Changing a minibinder against a peptidase S24/S26 domain protein

The starting design is a 73-residue minibinder that lays its β-strands against a peptidase S24/S26A/S26B/S26C domain-containing protein from Pseudomonadota, possibly just one domain of that protein. Every structure here is a model, and every verdict on binding is a computed prediction, not a measurement.

Target sequence: MTGNQEHAEIKSCAEAEPYALRVIGDSMAPEFLEGHILIVDPAMPPQHGAYVIIDYQGETTFRQFILENGRKFLKALNSAYPVVELVENYSMRGVVVQRASRRRKDHKHYY

Starting binder: QFFADGDPVRLDDEGWRAQVFILDDRRVVIVFEHENDPILSSFLVRLDDRNDGGRLSERELRRAFREFLRRRQ

Predicted starting complex, target first:
Amino acid sequence: MTGNQEHAEIKSCAEAEPYALRVIGDSMAPEFLEGHILIVDPAMPPQHGAYVIIDYQGETTFRQFILENGRKFLKALNSAYPVVELVENYSMRGVVVQRASRRRKDHKHYY
Amino acid sequence: QFFADGDPVRLDDEGWRAQVFILDDRRVVIVFEHENDPILSSFLVRLDDRNDGGRLSERELRRAFREFLRRRQ
């Protein structure tokens, strides 16, 4: 078990190849629906409002990254999910830069 | 022949499809999917020595698909 428990962020530039994930669950509904394809860029630094794949407290999740008054939060777009403040080490897996499905109309760029 | 950003492309008669996602003028992500397999596989392709705006050719797509199939078995 070789986790980096003391560092707040993963350095993404050295390992960073974009990759694809499929959305599971409804935490980011209605913008991101189960079965959507996400294109994720680990080299992109997250800014306020970015949609991110992040490891925090042993879980990998898909959330909106919120920066407010020096504080960092993970917010689900589905309001049924709690807002979580990042107060311990976390690892950023990348910023979502595109959403797609098998339907062309569902393709969207975020950056 | 070059592929459009985000368009689904049928690769064969056996259920394989690709989607091509243009990240910038040098980088493309190809996502492979089989109609009967929920597992998603992706490949980054770097388009070095390009003067055509970073588009993926059919030859490059086919090479990536062959490599993908080889690595599966």

The binder's second strand hydrogen-bonds to target Q98 and S101, and sets F21 against target I39, Q98, A100 and H107. Binder L23, V29, L40, S42 and L44 cover a largely nonpolar surface that includes target P18, A20, L21, I37 and I39. Around this patch, binder D7, R27 and E33 form salt bridges. Mutations always refer to the binder, and each trial is made from the running best and compared with it.

Trial 1. F21T/I22L/V29L/P38H alters both the nonpolar patch and its edge. F21 rests on target I39, Q98, A100 and H107, I22 makes a backbone hydrogen bond to target Q98, V29 touches target I39, and P38 grazes target R22. The combination is predicted to be severely damaging. Although L29 also reaches target P18 and Y19, T21 retains only target I39, the pose moves, and binder S42 loses its hydrogen bond to target A20. A small threonine probably cannot fill the space of an aromatic ring, though the other mutations may contribute.

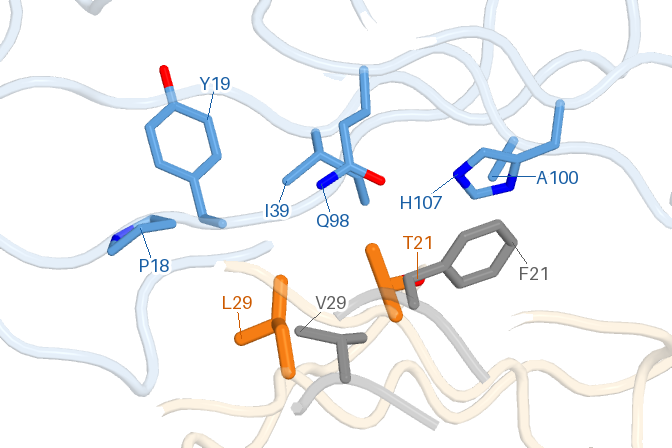
F21T and V29L near target P18, I39, A100 and H107, with old side chains gray, new ones orange and target residues blue. These views use one predicted model apiece and draw its polar contacts as dashes; the text follows the consensus of the predictions, so the two can differ.

Trial 2. In P8K/I22L/L40I/S42M, P8 is barely in reach of target R102, I22 bonds to target Q98, and L40 lies on target L21, R22 and I37. S42 hydrogen-bonds to the backbone of target A20. This variant ranks far lower. K8 gains hydrogen bonds to the backbone of target S101 and R102, and I40 adds target A20, but M42 offers only packing against target Y19 and A20. Methionine has no hydroxyl, and the lost bond may outweigh the gains.

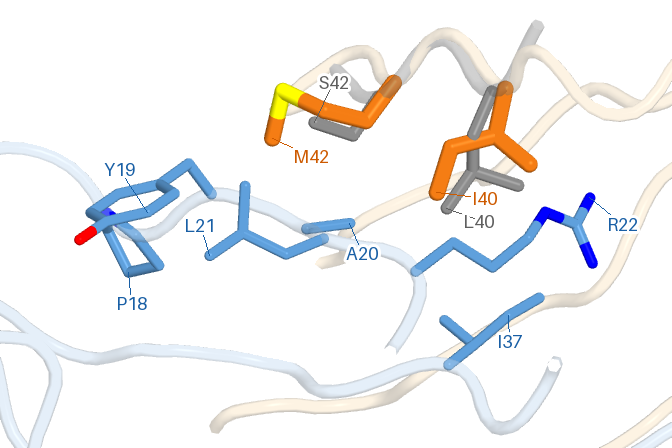
L40I and S42M beside target Y19, A20, L21, R22 and I37.

Trial 3. D5G/E33Y/D37A/S42P replaces polar residues. D5 hydrogen-bonds to target H109, E33 pairs with target R22 and R102, S42 bonds to target A20, and D37 has no stable partner. The predicted damage is large. In a shifted pose, G5 and A37 hardly meet the target, Y33 makes no lasting contact, and P42 leans on target Y19. Losing the salt bridges and hydrogen bonds together is the likely cause, and proline also tends to disrupt strands.

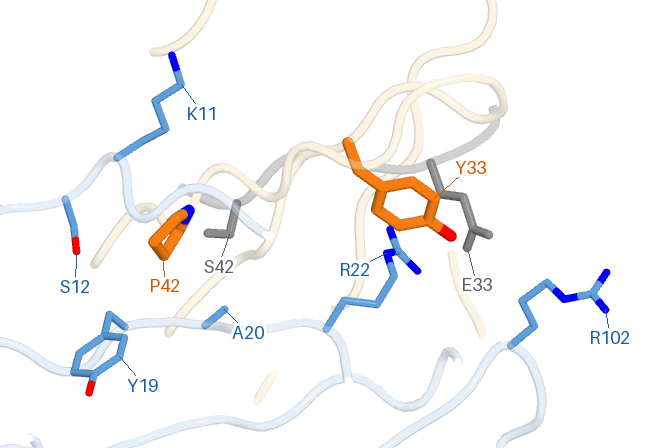
S42P and E33Y with target Y19, A20, R22 and R102.

Trial 4. D5P/E33M changes the aspartate that bonds to target H109 and the glutamate that pairs with target R22 and R102. The design ranks lower. P5 sits against target H107, M33 only brushes target R22, and the pose shifts, trading the salt bridge from binder R27 to target D41 for one from binder R46 to target E17. Nonpolar side chains seem poor substitutes for acids beside these basic residues, although the two effects cannot be separated.

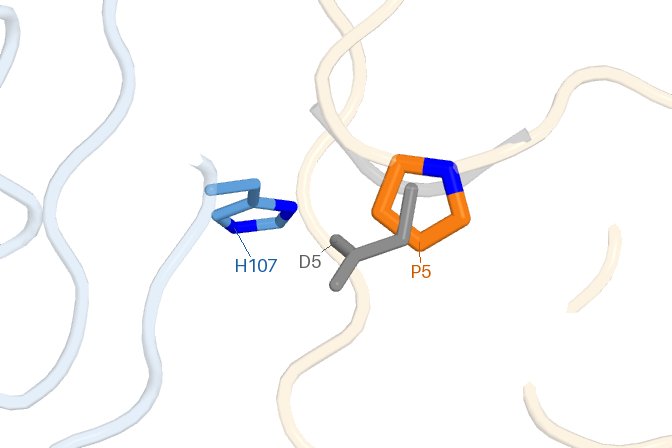
D5P near target H107, with the old binder laid onto the new pose.

Trial 5. R26G/L40I combines a loop position that has no regular target contact with the leucine on target L21, R22 and I37. The pair is predicted to be damaging. I40 keeps those partners and adds target A20, G26 stays clear of the target, and the pose changes. The contacts do not explain the decline, though glycine might loosen the loop.

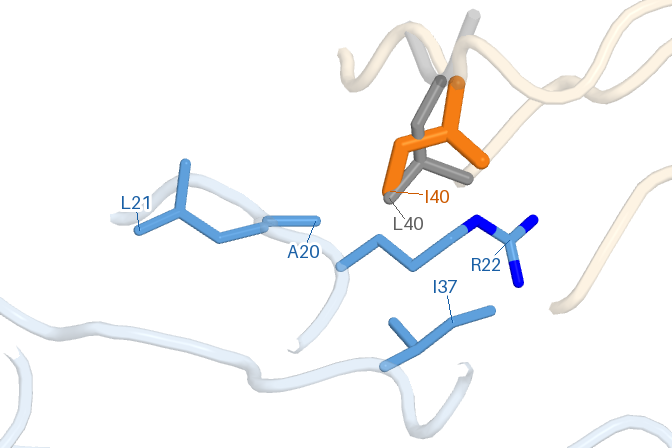
L40I against target A20, L21, R22 and I37, with the old binder laid onto the new pose.

Trial 6. P8E/D37S acts on the periphery, where P8 skims target R102 and D37 makes no consistent contact. The variant ranks higher and becomes the running best. Neither new residue gains a partner, but binder G6 forms a backbone hydrogen bond to target R104, and binder S42 now also touches target Y19. The benefit may be indirect, coming from small adjustments of the nearby backbone.

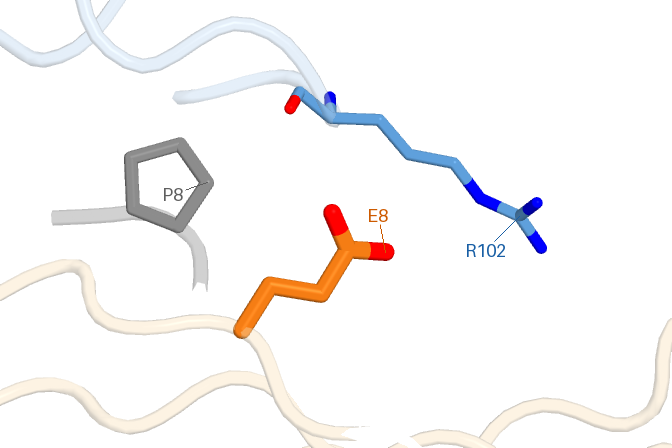
P8E beside target R102.

Trial 7. I39S/L40I changes neighbors in a binder loop. Binder I39 has no persistent target contact, while L40 rests on target L21, R22 and I37. The change is predicted to be advantageous, and both mutations are carried forward. I40 again adds target A20, binder L23 reaches target I39, and binder V31 reaches target I37, although the G6 hydrogen bond disappears. Fuller nonpolar packing may be responsible. Since L40I also appears in lower-ranked trials 2 and 5, any benefit from it seems to depend on the accompanying mutations.

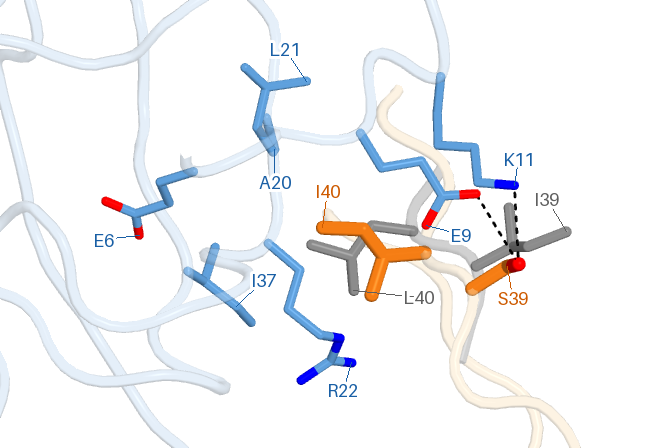
L40I and I39S near target A20, L21, R22 and I37.

Trial 8. Q19W/R27V/E33W/S42L puts hydrophobic side chains at polar positions. Q19 and S42 hydrogen-bond to the backbone of target S101 and A20, respectively, R27 pairs with target D41, and E33 pairs with target R22 and R102. The result ranks far lower. No reliable binding arrangement emerges, so new contacts cannot be read. Plausibly, greasy bulk cannot replace the directional interactions that hold the strands in place.

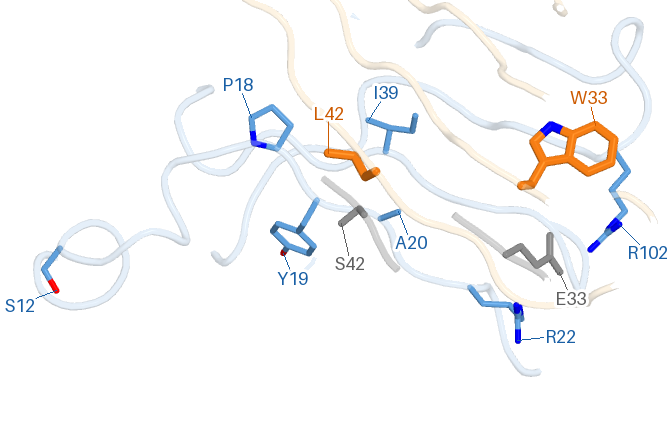
S42L and E33W with target Y19, A20, R22 and R102.

Trial 9. G6N/F21S/V29F/I40W redistributes side-chain bulk. G6 grazes target H107, F21 covers target I39, Q98, A100 and H107, V29 meets target P18 and I39, and I40 lies across target A20, L21, R22 and I37. Heavy damage is predicted, and the placement of the binder becomes uncertain. Serine may leave a hollow at position 21 while the new rings crowd positions 29 and 40.

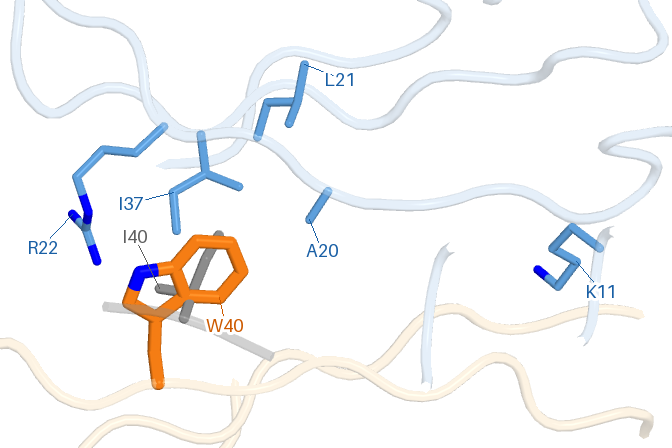
I40W with target A20, L21, R22 and I37.

Trial 10. R17Q/F21Y/R27D/P38I spans the interface. R17 lies against the similarly charged target R102, F21 occupies its patch around target A100, R27 pairs with target D41, and the backbone of P38 bonds to target R22. This design falls far below the running best in rank, with no trustworthy pose. D27 could repel target D41, and the tyrosine hydroxyl might fit poorly among nonpolar neighbors, but neither idea is tested alone.

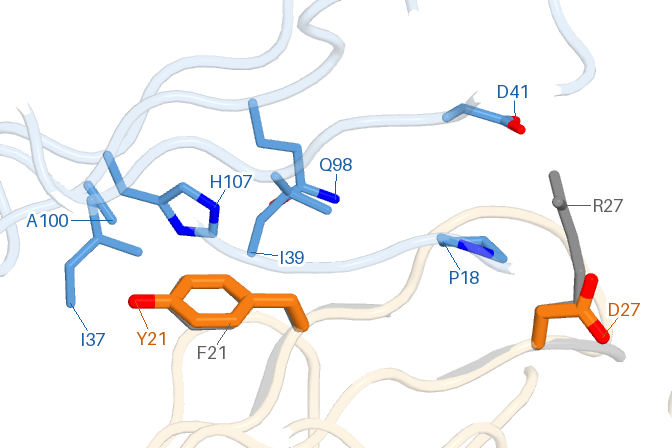
F21Y and R27D near target I39, D41, A100 and H107, with the variant laid onto the earlier design's pose.

Trial 11. Of the residues replaced in I22V/F43E/G53P/R72L, only I22 has a steady target contact, its backbone hydrogen bond to target Q98. The set is predicted to be advantageous and becomes the running best. V22 preserves that bond, and the other new residues stay off the target. Binder L23 loses target I39, and the salt bridges from binder R27 to target D41 and from binder E33 to target R102 vanish. These contacts do not account for the gain, which may arise within the binder's own fold.

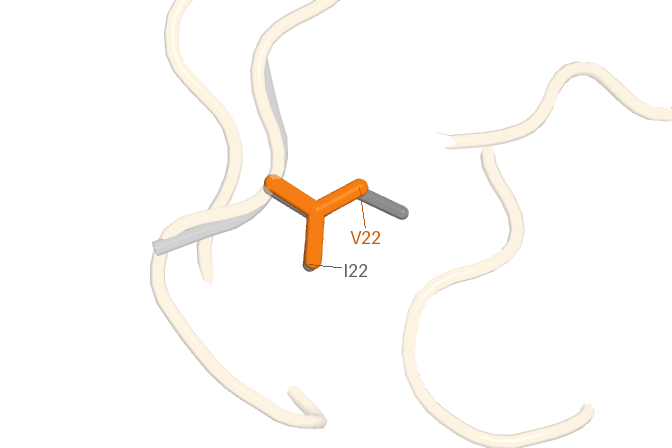
I22V, with no target residue close enough to be drawn.

Trial 12. D5N/S57T makes conservative substitutions. D5 hydrogen-bonds to target H109 and, through its backbone, to target R104, while S57 has no stable target partner. The variant ranks much lower. N5 keeps the backbone bond but exchanges target H109 for target Q98 and H107, and the salt bridge from binder R27 returns. Aspartate's charge may matter in this basic corner, although S57T cannot be excluded.

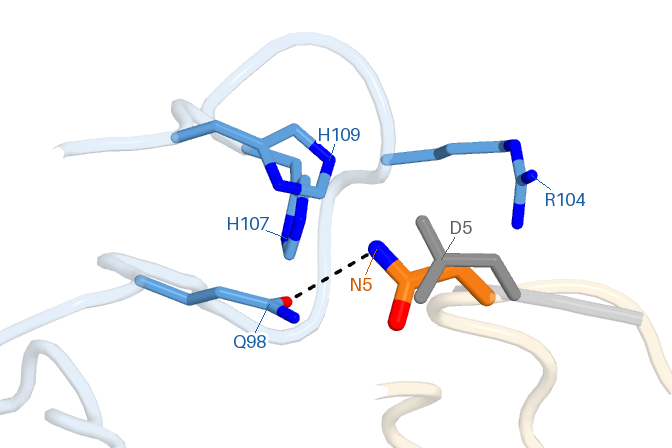
D5N among target Q98, R104, H107 and H109.

Trial 13. V22I/D25P/S37D/I40L restores three starting residues and adds a loop proline. V22 bonds to target Q98, I40 lies on target A20, L21, R22 and I37, and D25 and S37 make no lasting contact. It is predicted to be strongly damaging. L40 gives up target A20, even as binder F21 regains target Q98 and binder R27 pairs with target D41. Undoing earlier changes may be costly, or the proline may strain its loop.

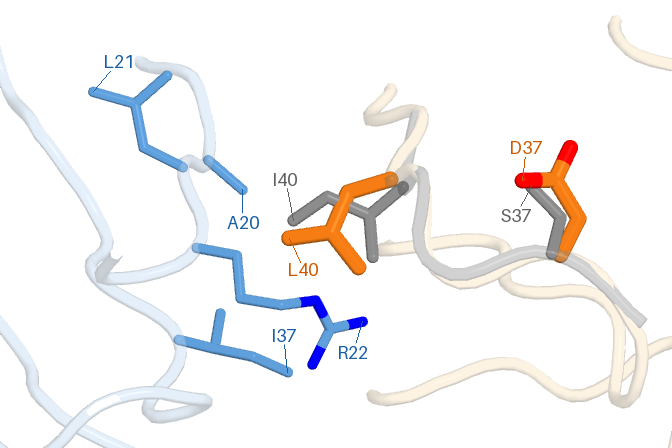
I40L and S37D near target A20, L21, R22 and I37.

Trial 14. D5E/R17F lengthens the acid that bonds to target R104 and H109, and replaces the arginine lying against target R102. The ranking drops sharply. E5 still bonds to target H109 and leans on target H107, but the backbone bond to target R104 is gone, and F17 has no steady partner. Aspartate's shorter reach may suit the site better, and R17 may supply useful packing despite its charge.

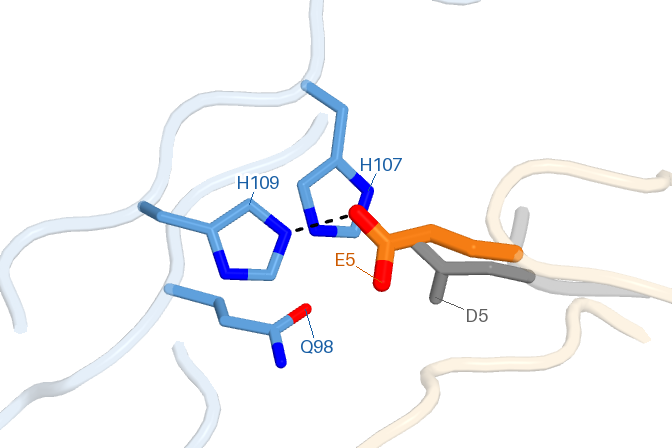
D5E beside target Q98, H107 and H109.

Trial 15. V29L/S42V alters the valine on target P18 and I39 and the serine bonded to the backbone of target A20. The model predicts major damage. L29 adds target Y19, but V42 touches target A20 without a hydrogen bond. Binder I40 also loses target R22, and binder L44 loses target P18. As in trials 2 and 3, the missing hydroxyl is a suspect, and the larger leucine may displace its neighbors.

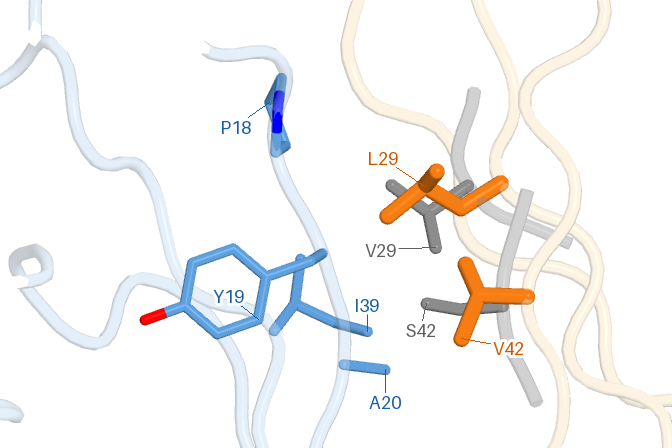
V29L and S42V against target P18, Y19, A20 and I39.

Trial 16. V29T/L44I changes V29, which meets target P18 and I39, and L44, which meets target E17 and P18. The pair ranks far lower. I44 keeps the same partners, whereas T29 loses target P18 and scarcely reaches target I39. Threonine resembles valine in shape, so its polarity is a likely problem, though the branching of I44 could also matter.

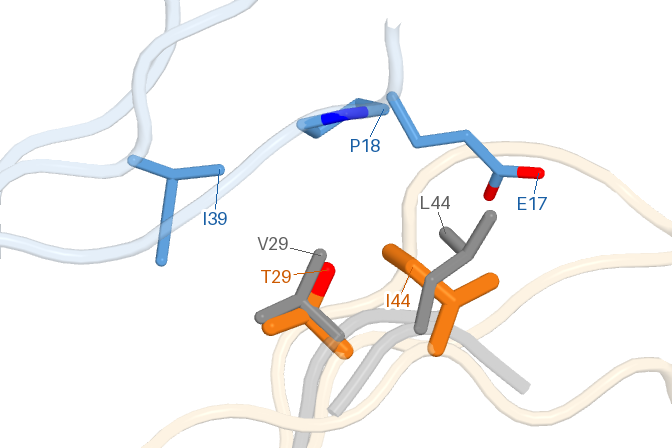
L44I and V29T with target E17, P18 and I39.

The best design overall comes from trial 11 and carries P8E/I22V/D37S/I39S/L40I/F43E/G53P/R72L. It ranks far higher than the start, and its interface is predicted with confidence.

Final binder: QFFADGDEVRLDDEGWRAQVFVLDDRRVVIVFEHENSPSISSELVRLDDRNDPGRLSERELRRAFREFLRRLQ

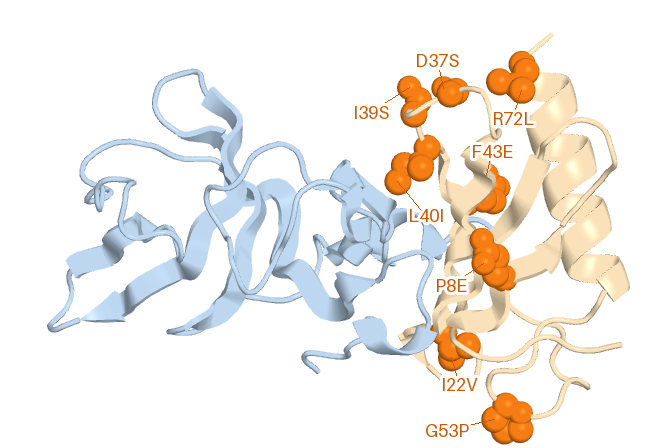
The final complex, with the target pale blue, the binder pale orange and side chains that differ from the start as orange spheres.

The predictions favor a closely fitted nonpolar center, though no trial tests a mutation alone. Binder F21 supplies an aromatic ring for target I37, I39, A100 and H107, and a compact V29 suits target P18 and I39. Binder I40 spans target A20, L21, R22 and I37, with L23, V31 and L44 completing the patch.

Around that center, the models favor specific polar partners: binder D5 for target R104 and H109, D7 for target R104, and E33 for target R22. They also retain the side chains of binder Q19 and S42, which bond to the backbone of target S101 and A20, and the backbone bonds from binder V22 to target Q98 and from binder P38 to target R22. The predictions argue against shrinking F21, enlarging V29 or making it polar, and replacing D5, E33 or S42. Extra contacts alone are a poor guide, and the predicted gains come from sets that mostly change peripheral positions while preserving the central contacts.